# Mutating a nanobody against Pneumocystis cytochrome c oxidase assembly factor 6

Target sequence: MISIVNIPPTKSQRERCWEARDIFFQCLDKHSIVNPMTQIEKIHSLCSSEEENFRNNCAKSWIEYFKKKRVIDFQKGFYEKLK

Starting nanobody (VHH): DVQLVESGGGLVQAGGSLRVSCAASGRTFGIFWMGWFRQAPGKEREFVAAINWFNGNTYYADSVKGRFTISRDSAKNTVYLQMNSLKPEDTAVYYCAALDYRTGGPFETAKSYKYWGQGTQVTVSS

Predicted complex (target, then binder):
């Protein structure tokens, strides 16, 4: 039996994934990379450690979801400004 | 074509405050960053602050952190730079700049920005 007397509080897996996402997306923002699914070589050159951290802390399905959502959100913002 | 017009520059005593504004017009739908740069006499243009137009995240040069605040009014396509605790070394021409996402590039680098205003003079007296 593992001792439970001094087990520190654990950060939820969801919070770790969101934190890694935010770090990766901030790197994309800093280099003005909008679509992470089409600019792979640029990301590998400029944000590879942040992408690896994102991959290591989020399930693959969540990674795909967040990348797609990023693109959709930017496209929606562009269309709304055209009004 | 994006047009940027700065306003609000002037003379202020050290320790004082000043707010400069930048109104953007024209084909603004591609803007990803709005930034402020400054150029003092005999010096290169330097990054001051930037705001991401979609998520609102802000970034500052170390020399102005805690003293300057960049903000936006998206309804007016306007960016503000609130400058507090001004020092004589803040004296410069302040330029507003816009980065279109299709150009790409880092937000701290002047070359990344395609559109520039004419500048507004800020002078801080001792």
């Amino acid at each position: 039996m593992i001792s439970i007397v001094n087990i520190p509080p654990t950060k939820s897996q969801r919070e770790r994934c969101w934190e890694a996402r935010d770090i990766f997306f901030q790197c994309l923002d800093k280099h003005s990379i909008v679509n992470p699914m089409t600019q792979i070589e640029k990301i590998h050159s400029l944000c590879s450690s942040e992408e690896e951290n994102f991959r290591n802390n989020c399930a693959k399905s969540w990674i795909e979801y967040f990348k797609k959502k990023r693109v959709i959100d930017f496209q929606k913002g562009f269309y709304e400004k055209l009004k | 074509d994006v047009q940027l017009v700065e306003s609000g520059g002037g003379l202020v005593q050290a320790g004082g405050s000043l707010r400069v504004s930048c109104a953007a017009s024209g084909r603004t739908f591609g803007i990803f960053w709005m930034g402020w740069f400054r150029q003092a006499p005999g010096k290169e243009r330097e990054f001051v602050a930037a705001i991401n137009w979609f998520n609102g995240n802000t970034y500052y040069a170390d020399s102005v952190k805690g003293r300057f605040t960049i903000s936006r009014d998206s309804a007016k396509n306007t960016v503000y730079l609130q400058m507090n605790s001004l020092k004589p070394e803040d004296t410069a021409v302040y330029y507003c700049a816009a980065l279109d996402y299709r150009t790409g590039g880092p937000f701290e680098t002047a070359k990344s920005y395609k559109y520039w205003g004419q500048g507004t003079q800020v002078t801080v007296s001792s």

The site on assembly factor 6 had two parts: a largely polar helix end and loop carrying Asp29, Lys30, His31, Ser32 and Val34, and a helical face with hydrophobic Phe74, Phe78 and Leu82 among charged residues. Numbering is sequential along each chain and follows no antibody scheme.

All structures and outcomes here were computed, and none came from an assay. Each trial was made from, and compared with, the best design so far, called the template.

## Trial 1: Phe107→His

Introduced into CDR3, Phe107→His was predicted to impair binding. Phe107 had rested against target Lys30 and shared a backbone hydrogen bond with it. The variant could not be placed reliably, but a smaller, more polar ring may cover lysine's aliphatic stem less well.

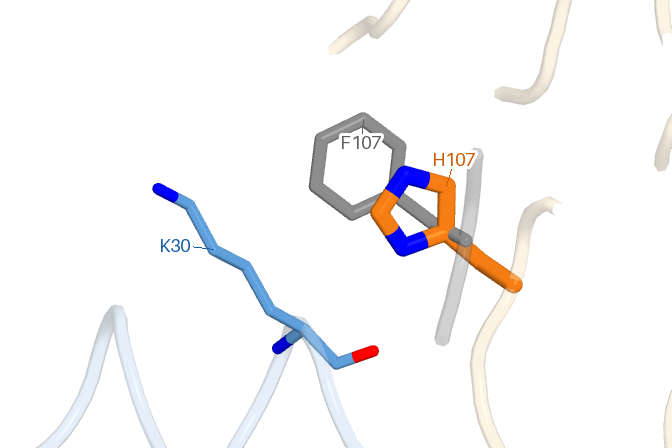
Phe107→His beside target Lys30, with the old side chain gray, the new one orange and target residues blue. These views use one predicted model apiece and draw its polar contacts as dashes; the description keeps to bonds found in a majority of the models.

## Trial 2: Phe29→Trp + Phe107→Trp

Phe29→Trp + Phe107→Trp greatly weakened predicted binding. The phenylalanines had touched target Leu82 and Lys30, respectively. The indoles may have been too bulky, though no dependable complex emerged and neither mutation was tested alone.

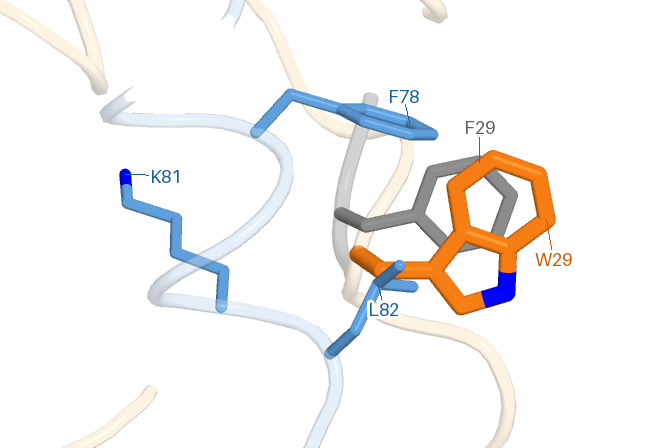
Phe29→Trp with target Phe78, Lys81 and Leu82.

## Trial 3: Tyr101→Met

The Tyr101→Met variant was modelled as a weaker binder than the template. This CDR3 tyrosine had lain against target Val34 and Phe78. Methionine's placement was uncertain, but a flexible chain may substitute poorly for a flat ring.

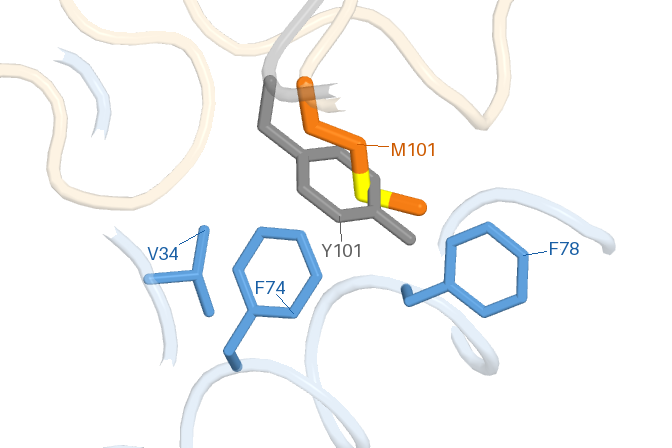
Tyr101→Met with target Val34, Phe74 and Phe78.

## Trial 4: Tyr101→Asn

The predicted affinity of Tyr101→Asn came out far behind the template's. No clear binding mode was found. Short, polar asparagine probably offered target Val34 and Phe78 even less hydrophobic surface than methionine had.

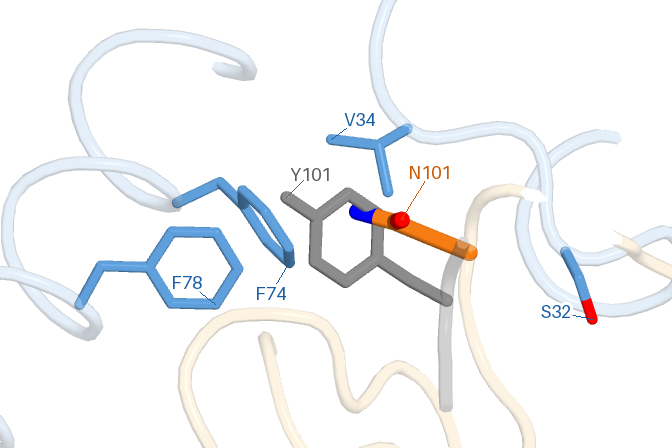
Tyr101→Asn with target Ser32, Val34, Phe74 and Phe78.

## Trial 5: Gly105→Glu

With Gly105→Glu, the modelled interaction lost much of its strength. The backbone of this CDR3 glycine had hydrogen-bonded to target His31 and Ser32. Such a close approach may leave no room for a side chain, although the variant's geometry remained unsettled.

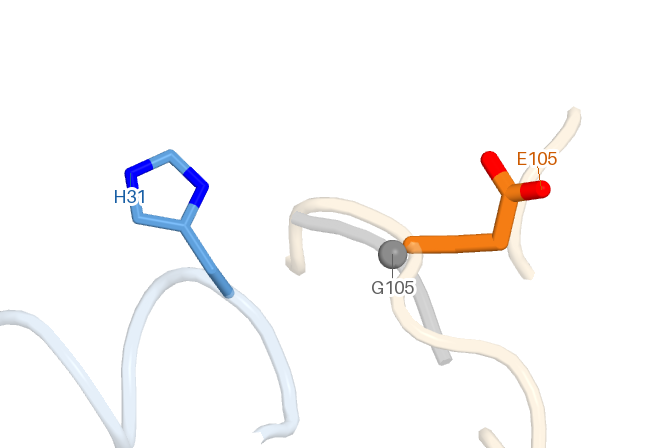
Gly105→Glu beside target His31.

## Trial 6: Phe32→Gly

Introduced into CDR1, Phe32→Gly severely impaired predicted binding. The ring had spanned both parts of the site, touching target Asp29, Ser32, Val34 and Phe74. Glycine presumably removed that bridge, and the variant had no trustworthy placement.

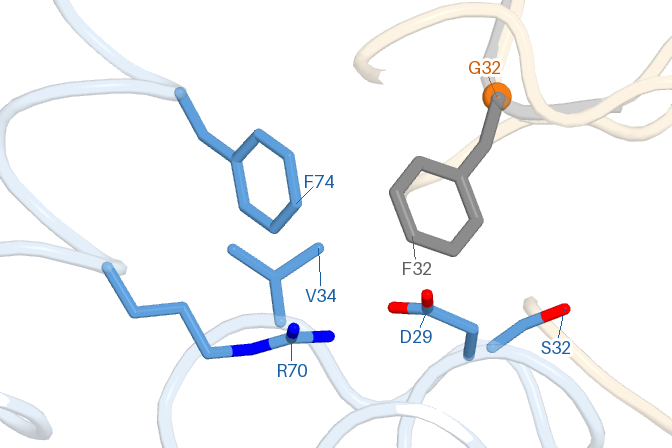
Phe32→Gly laid onto the template's pose, with target Asp29, Ser32, Val34 and Phe74.

## Trial 7: Gly104→Gln

Gly104→Gln sharply weakened computed binding. This CDR3 glycine had only grazed target Ser32 and Lys42, and the variant's contacts were uncertain, so contacts did not explain the loss. The loop may need glycine's backbone freedom.

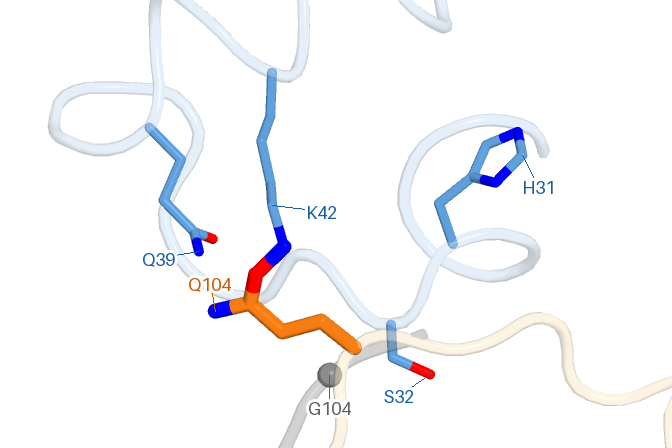
Gly104→Gln with target His31, Ser32, Gln39 and Lys42.

## Trial 8: Phe32→Leu

The Phe32→Leu variant was predicted to be a far weaker binder than the template. It yielded no reliable complex. Leucine kept the hydrophobicity, suggesting that bridging target Val34 and Phe74 also takes the ring's size or shape.

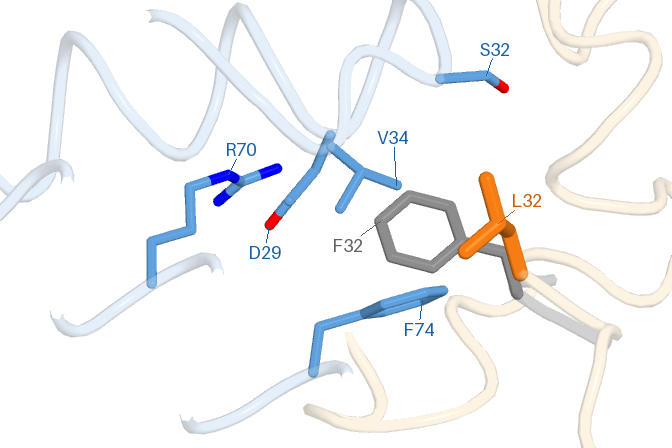
Phe32→Leu with target Asp29, Ser32, Val34 and Phe74.

## Trial 9: Phe29→Tyr + Phe54→Arg

The computed affinity of Phe29→Tyr + Phe54→Arg fell far behind. Binder Phe29 had contacted target Leu82, while Phe54 in CDR2 had covered target Phe74, Gly77 and Phe78. Added polarity may have suited this greasy face poorly, but the new arrangement was unclear and the two effects could not be separated.

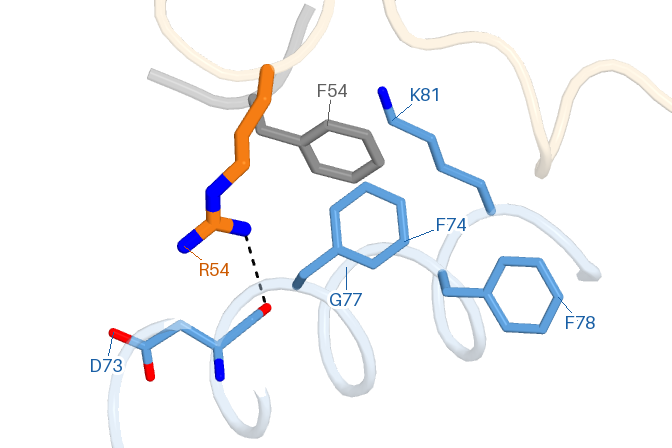
Phe54→Arg with target Asp73, Phe74, Gly77, Phe78 and Lys81.

## Trial 10: Tyr101→Phe

With Tyr101→Phe, the predicted interaction gained strength over the template. The ring kept its contacts with target Val34 and Phe78 and added Phe74. Dropping the hydroxyl probably let it settle into this hydrophobic patch while keeping the shape that methionine and asparagine lacked. This variant became the template.

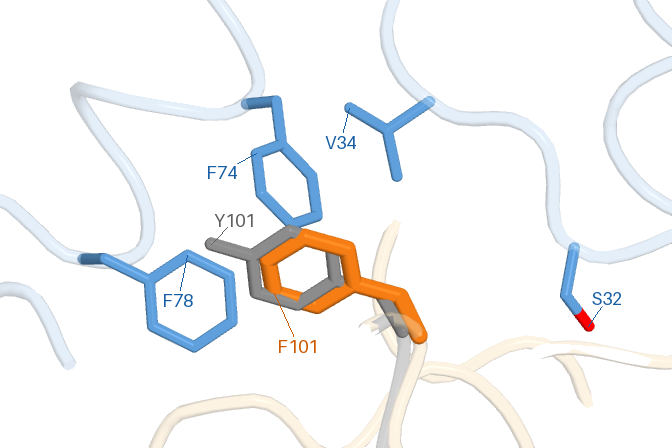
Tyr101→Phe with target Ser32, Val34, Phe74 and Phe78.

## Trial 11: Phe29→Ala + Asn55→Arg

Introduced together, Phe29→Ala + Asn55→Arg improved predicted binding. In the current template, Phe29 in CDR1 had leaned on target Phe78, whereas the smaller alanine nestled against Phe78, Lys81 and Leu82.

In CDR2, Asn55's hydrogen bond to target Asp29 gave way to arginine packing and a salt bridge, despite the like charge of target Arg70 nearby. Binder Phe54 also gained contact with that Arg70, and binder Asn57 formed a hydrogen bond to target Asp29. Closer fit, charge pairing or both could have helped, and both mutations were carried forward.

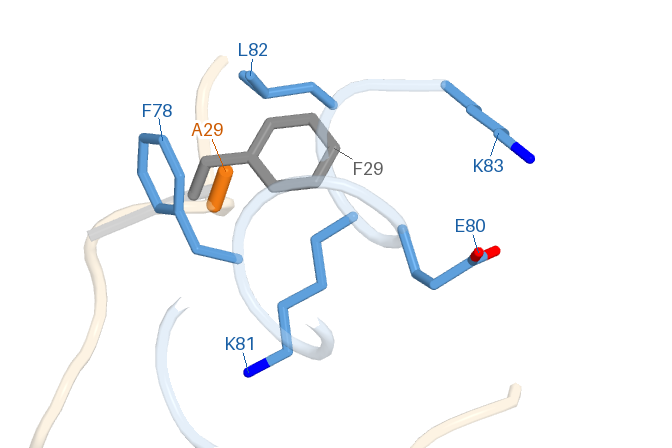
Phe29→Ala with target Phe78, Lys81 and Leu82.

## Trial 12: Trp33→Phe

Trp33→Phe greatly weakened modelled binding. This CDR1 tryptophan had packed against target Asp29 and hydrogen-bonded to its backbone and to target Ser32. The variant could not be positioned with confidence, but losing the indole's NH donor and larger surface was a plausible cause.

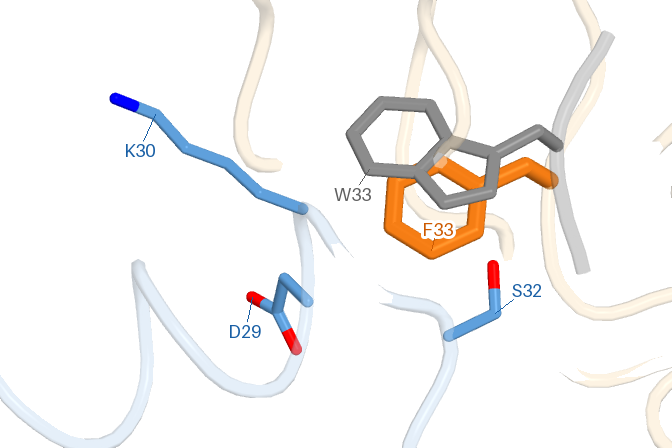
Trp33→Phe with target Asp29, Lys30 and Ser32.

## Trial 13: Trp53→Tyr

The Trp53→Tyr variant was predicted to be a stronger binder than the template. Either ring at this CDR2 position merely brushed target Lys81, so the contacts offered no explanation. Tyr53 was kept in the template.

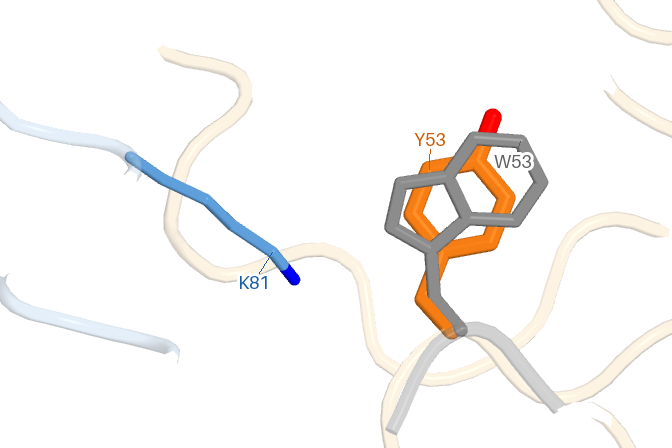
Trp53→Tyr beside target Lys81.

## Trial 14: Ala29→Ile + Tyr59→Trp

The expected affinity of Ala29→Ile + Tyr59→Trp came out far behind. Isoleucine retained alanine's partners, and tryptophan added target Gln26 to tyrosine's contact with Lys30. However, binder Phe32 lost target Asp29, and binder Phe101 lost target Phe78. Extra bulk at either position may have shifted these central rings.

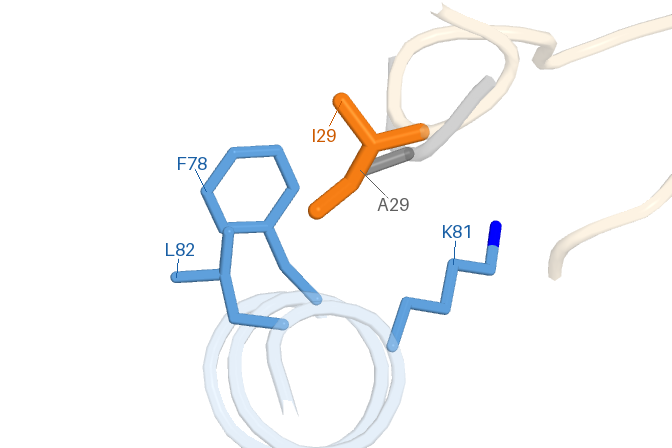
Ala29→Ile with target Phe78, Lys81 and Leu82.

## Trial 15: Gly104→Lys

With Gly104→Lys, the computed interaction lost a great deal of strength. Glycine had only skimmed target His31 and Ser32, and the variant found no convincing orientation. As with glutamine, a side chain may have disturbed the loop.

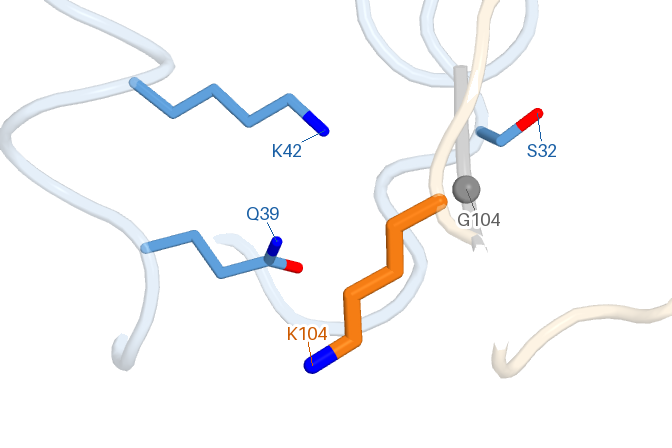
Gly104→Lys with target Ser32, Gln39 and Lys42.

## Trial 16: Gly104→Tyr

Introduced into the template, Gly104→Tyr strongly impaired predicted binding. Unlike glycine, tyrosine packed against target Ile33, Gln39 and Lys42, but binder Gly105 lost its backbone hydrogen bond to target His31. The loop's backbone fit apparently mattered more than the added packing.

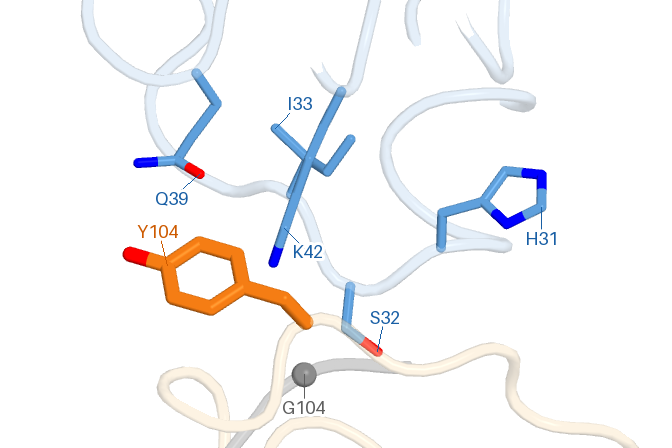
Gly104→Tyr with target His31, Ile33, Gln39 and Lys42.

## Trial 17: Leu99→Thr

Leu99→Thr weakened predicted binding. Leucine had made only glancing contact with target Ser32, and threonine made no lasting contact. That difference explained little, though leucine may help support CDR3 from within.

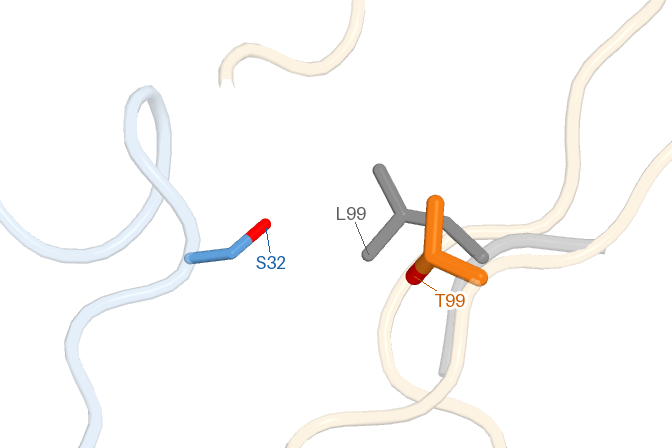
Leu99→Thr beside target Ser32.

## Trial 18: Phe54→Gly

The Phe54→Gly variant was modelled as a much weaker binder than the template. By this stage the ring lay against target Arg70, Asp73 and Phe74. Removing it probably left that surface uncovered, although the resulting complex was poorly defined.

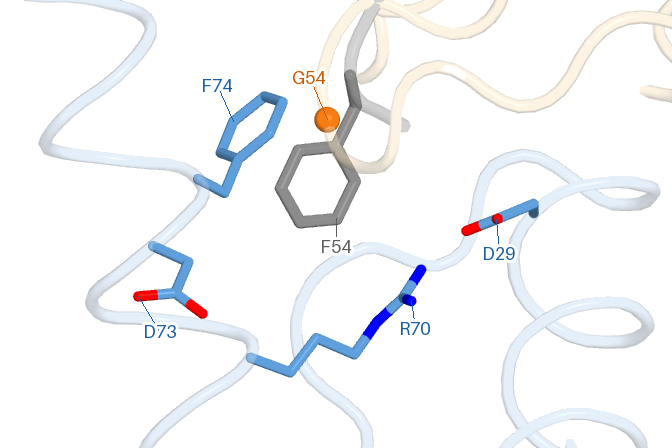
Phe54→Gly with target Asp29, Arg70, Asp73 and Phe74.

## Trial 19: Phe54→His

The predicted affinity of Phe54→His came out far behind the template's. Histidine still touched target Asp73 and Phe74 but no longer Arg70, and binder Asn57 lost its hydrogen bond to target Asp29. The smaller, more polar ring may have seated CDR2 less firmly.

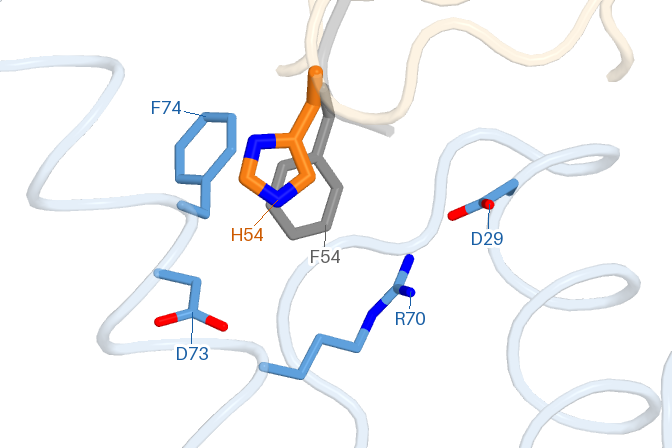
Phe54→His with target Asp29, Arg70, Asp73 and Phe74.

## The final design: Phe29→Ala + Trp53→Tyr + Asn55→Arg + Tyr101→Phe

The best design overall came from trial 13. It was predicted to bind far better than the starting nanobody, with a confidently modelled interface.

Final sequence: DVQLVESGGGLVQAGGSLRVSCAASGRTAGIFWMGWFRQAPGKEREFVAAINYFRGNTYYADSVKGRFTISRDSAKNTVYLQMNSLKPEDTAVYYCAALDFRTGGPFETAKSYKYWGQGTQVTVSS

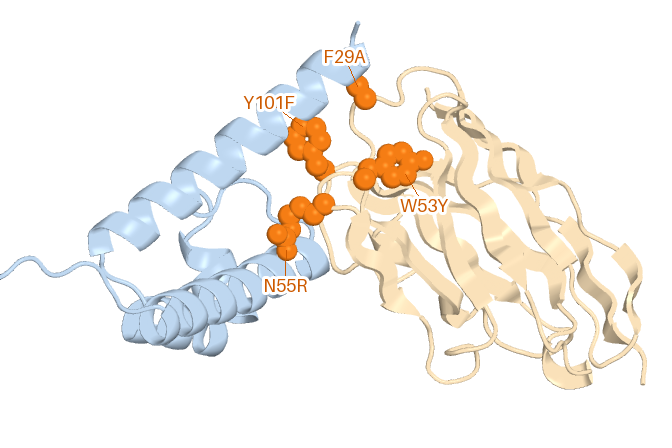
The final complex, with the target pale blue, the binder pale orange and side chains that differ from the start as orange spheres.

## What this target wants from a binder

The predictions favored phenylalanine at binder positions 32, 54 and 101, all gathered around target Phe74. At target Asp29 they favored polar partners, supplied by binder Trp33, Asn57 and Arg55. The arginine was tested only alongside a small alanine at binder position 29, so the two share the credit.

In CDR3, the models favored glycine at 104 and 105, with the backbones of Gly105 and Phe107 hydrogen-bonding to the target's Lys30 to Ser32 stretch. Binder Phe107 and Tyr59 also packed against that lysine. Binder Tyr53 and Leu99 were preferred despite little direct contact.

The predictions argued against adding side chains to those glycines, shrinking the central rings or making them more polar, and enlarging binder position 29 together with 59 or 107. New contacts did not pay off in the variants that also lost central ones.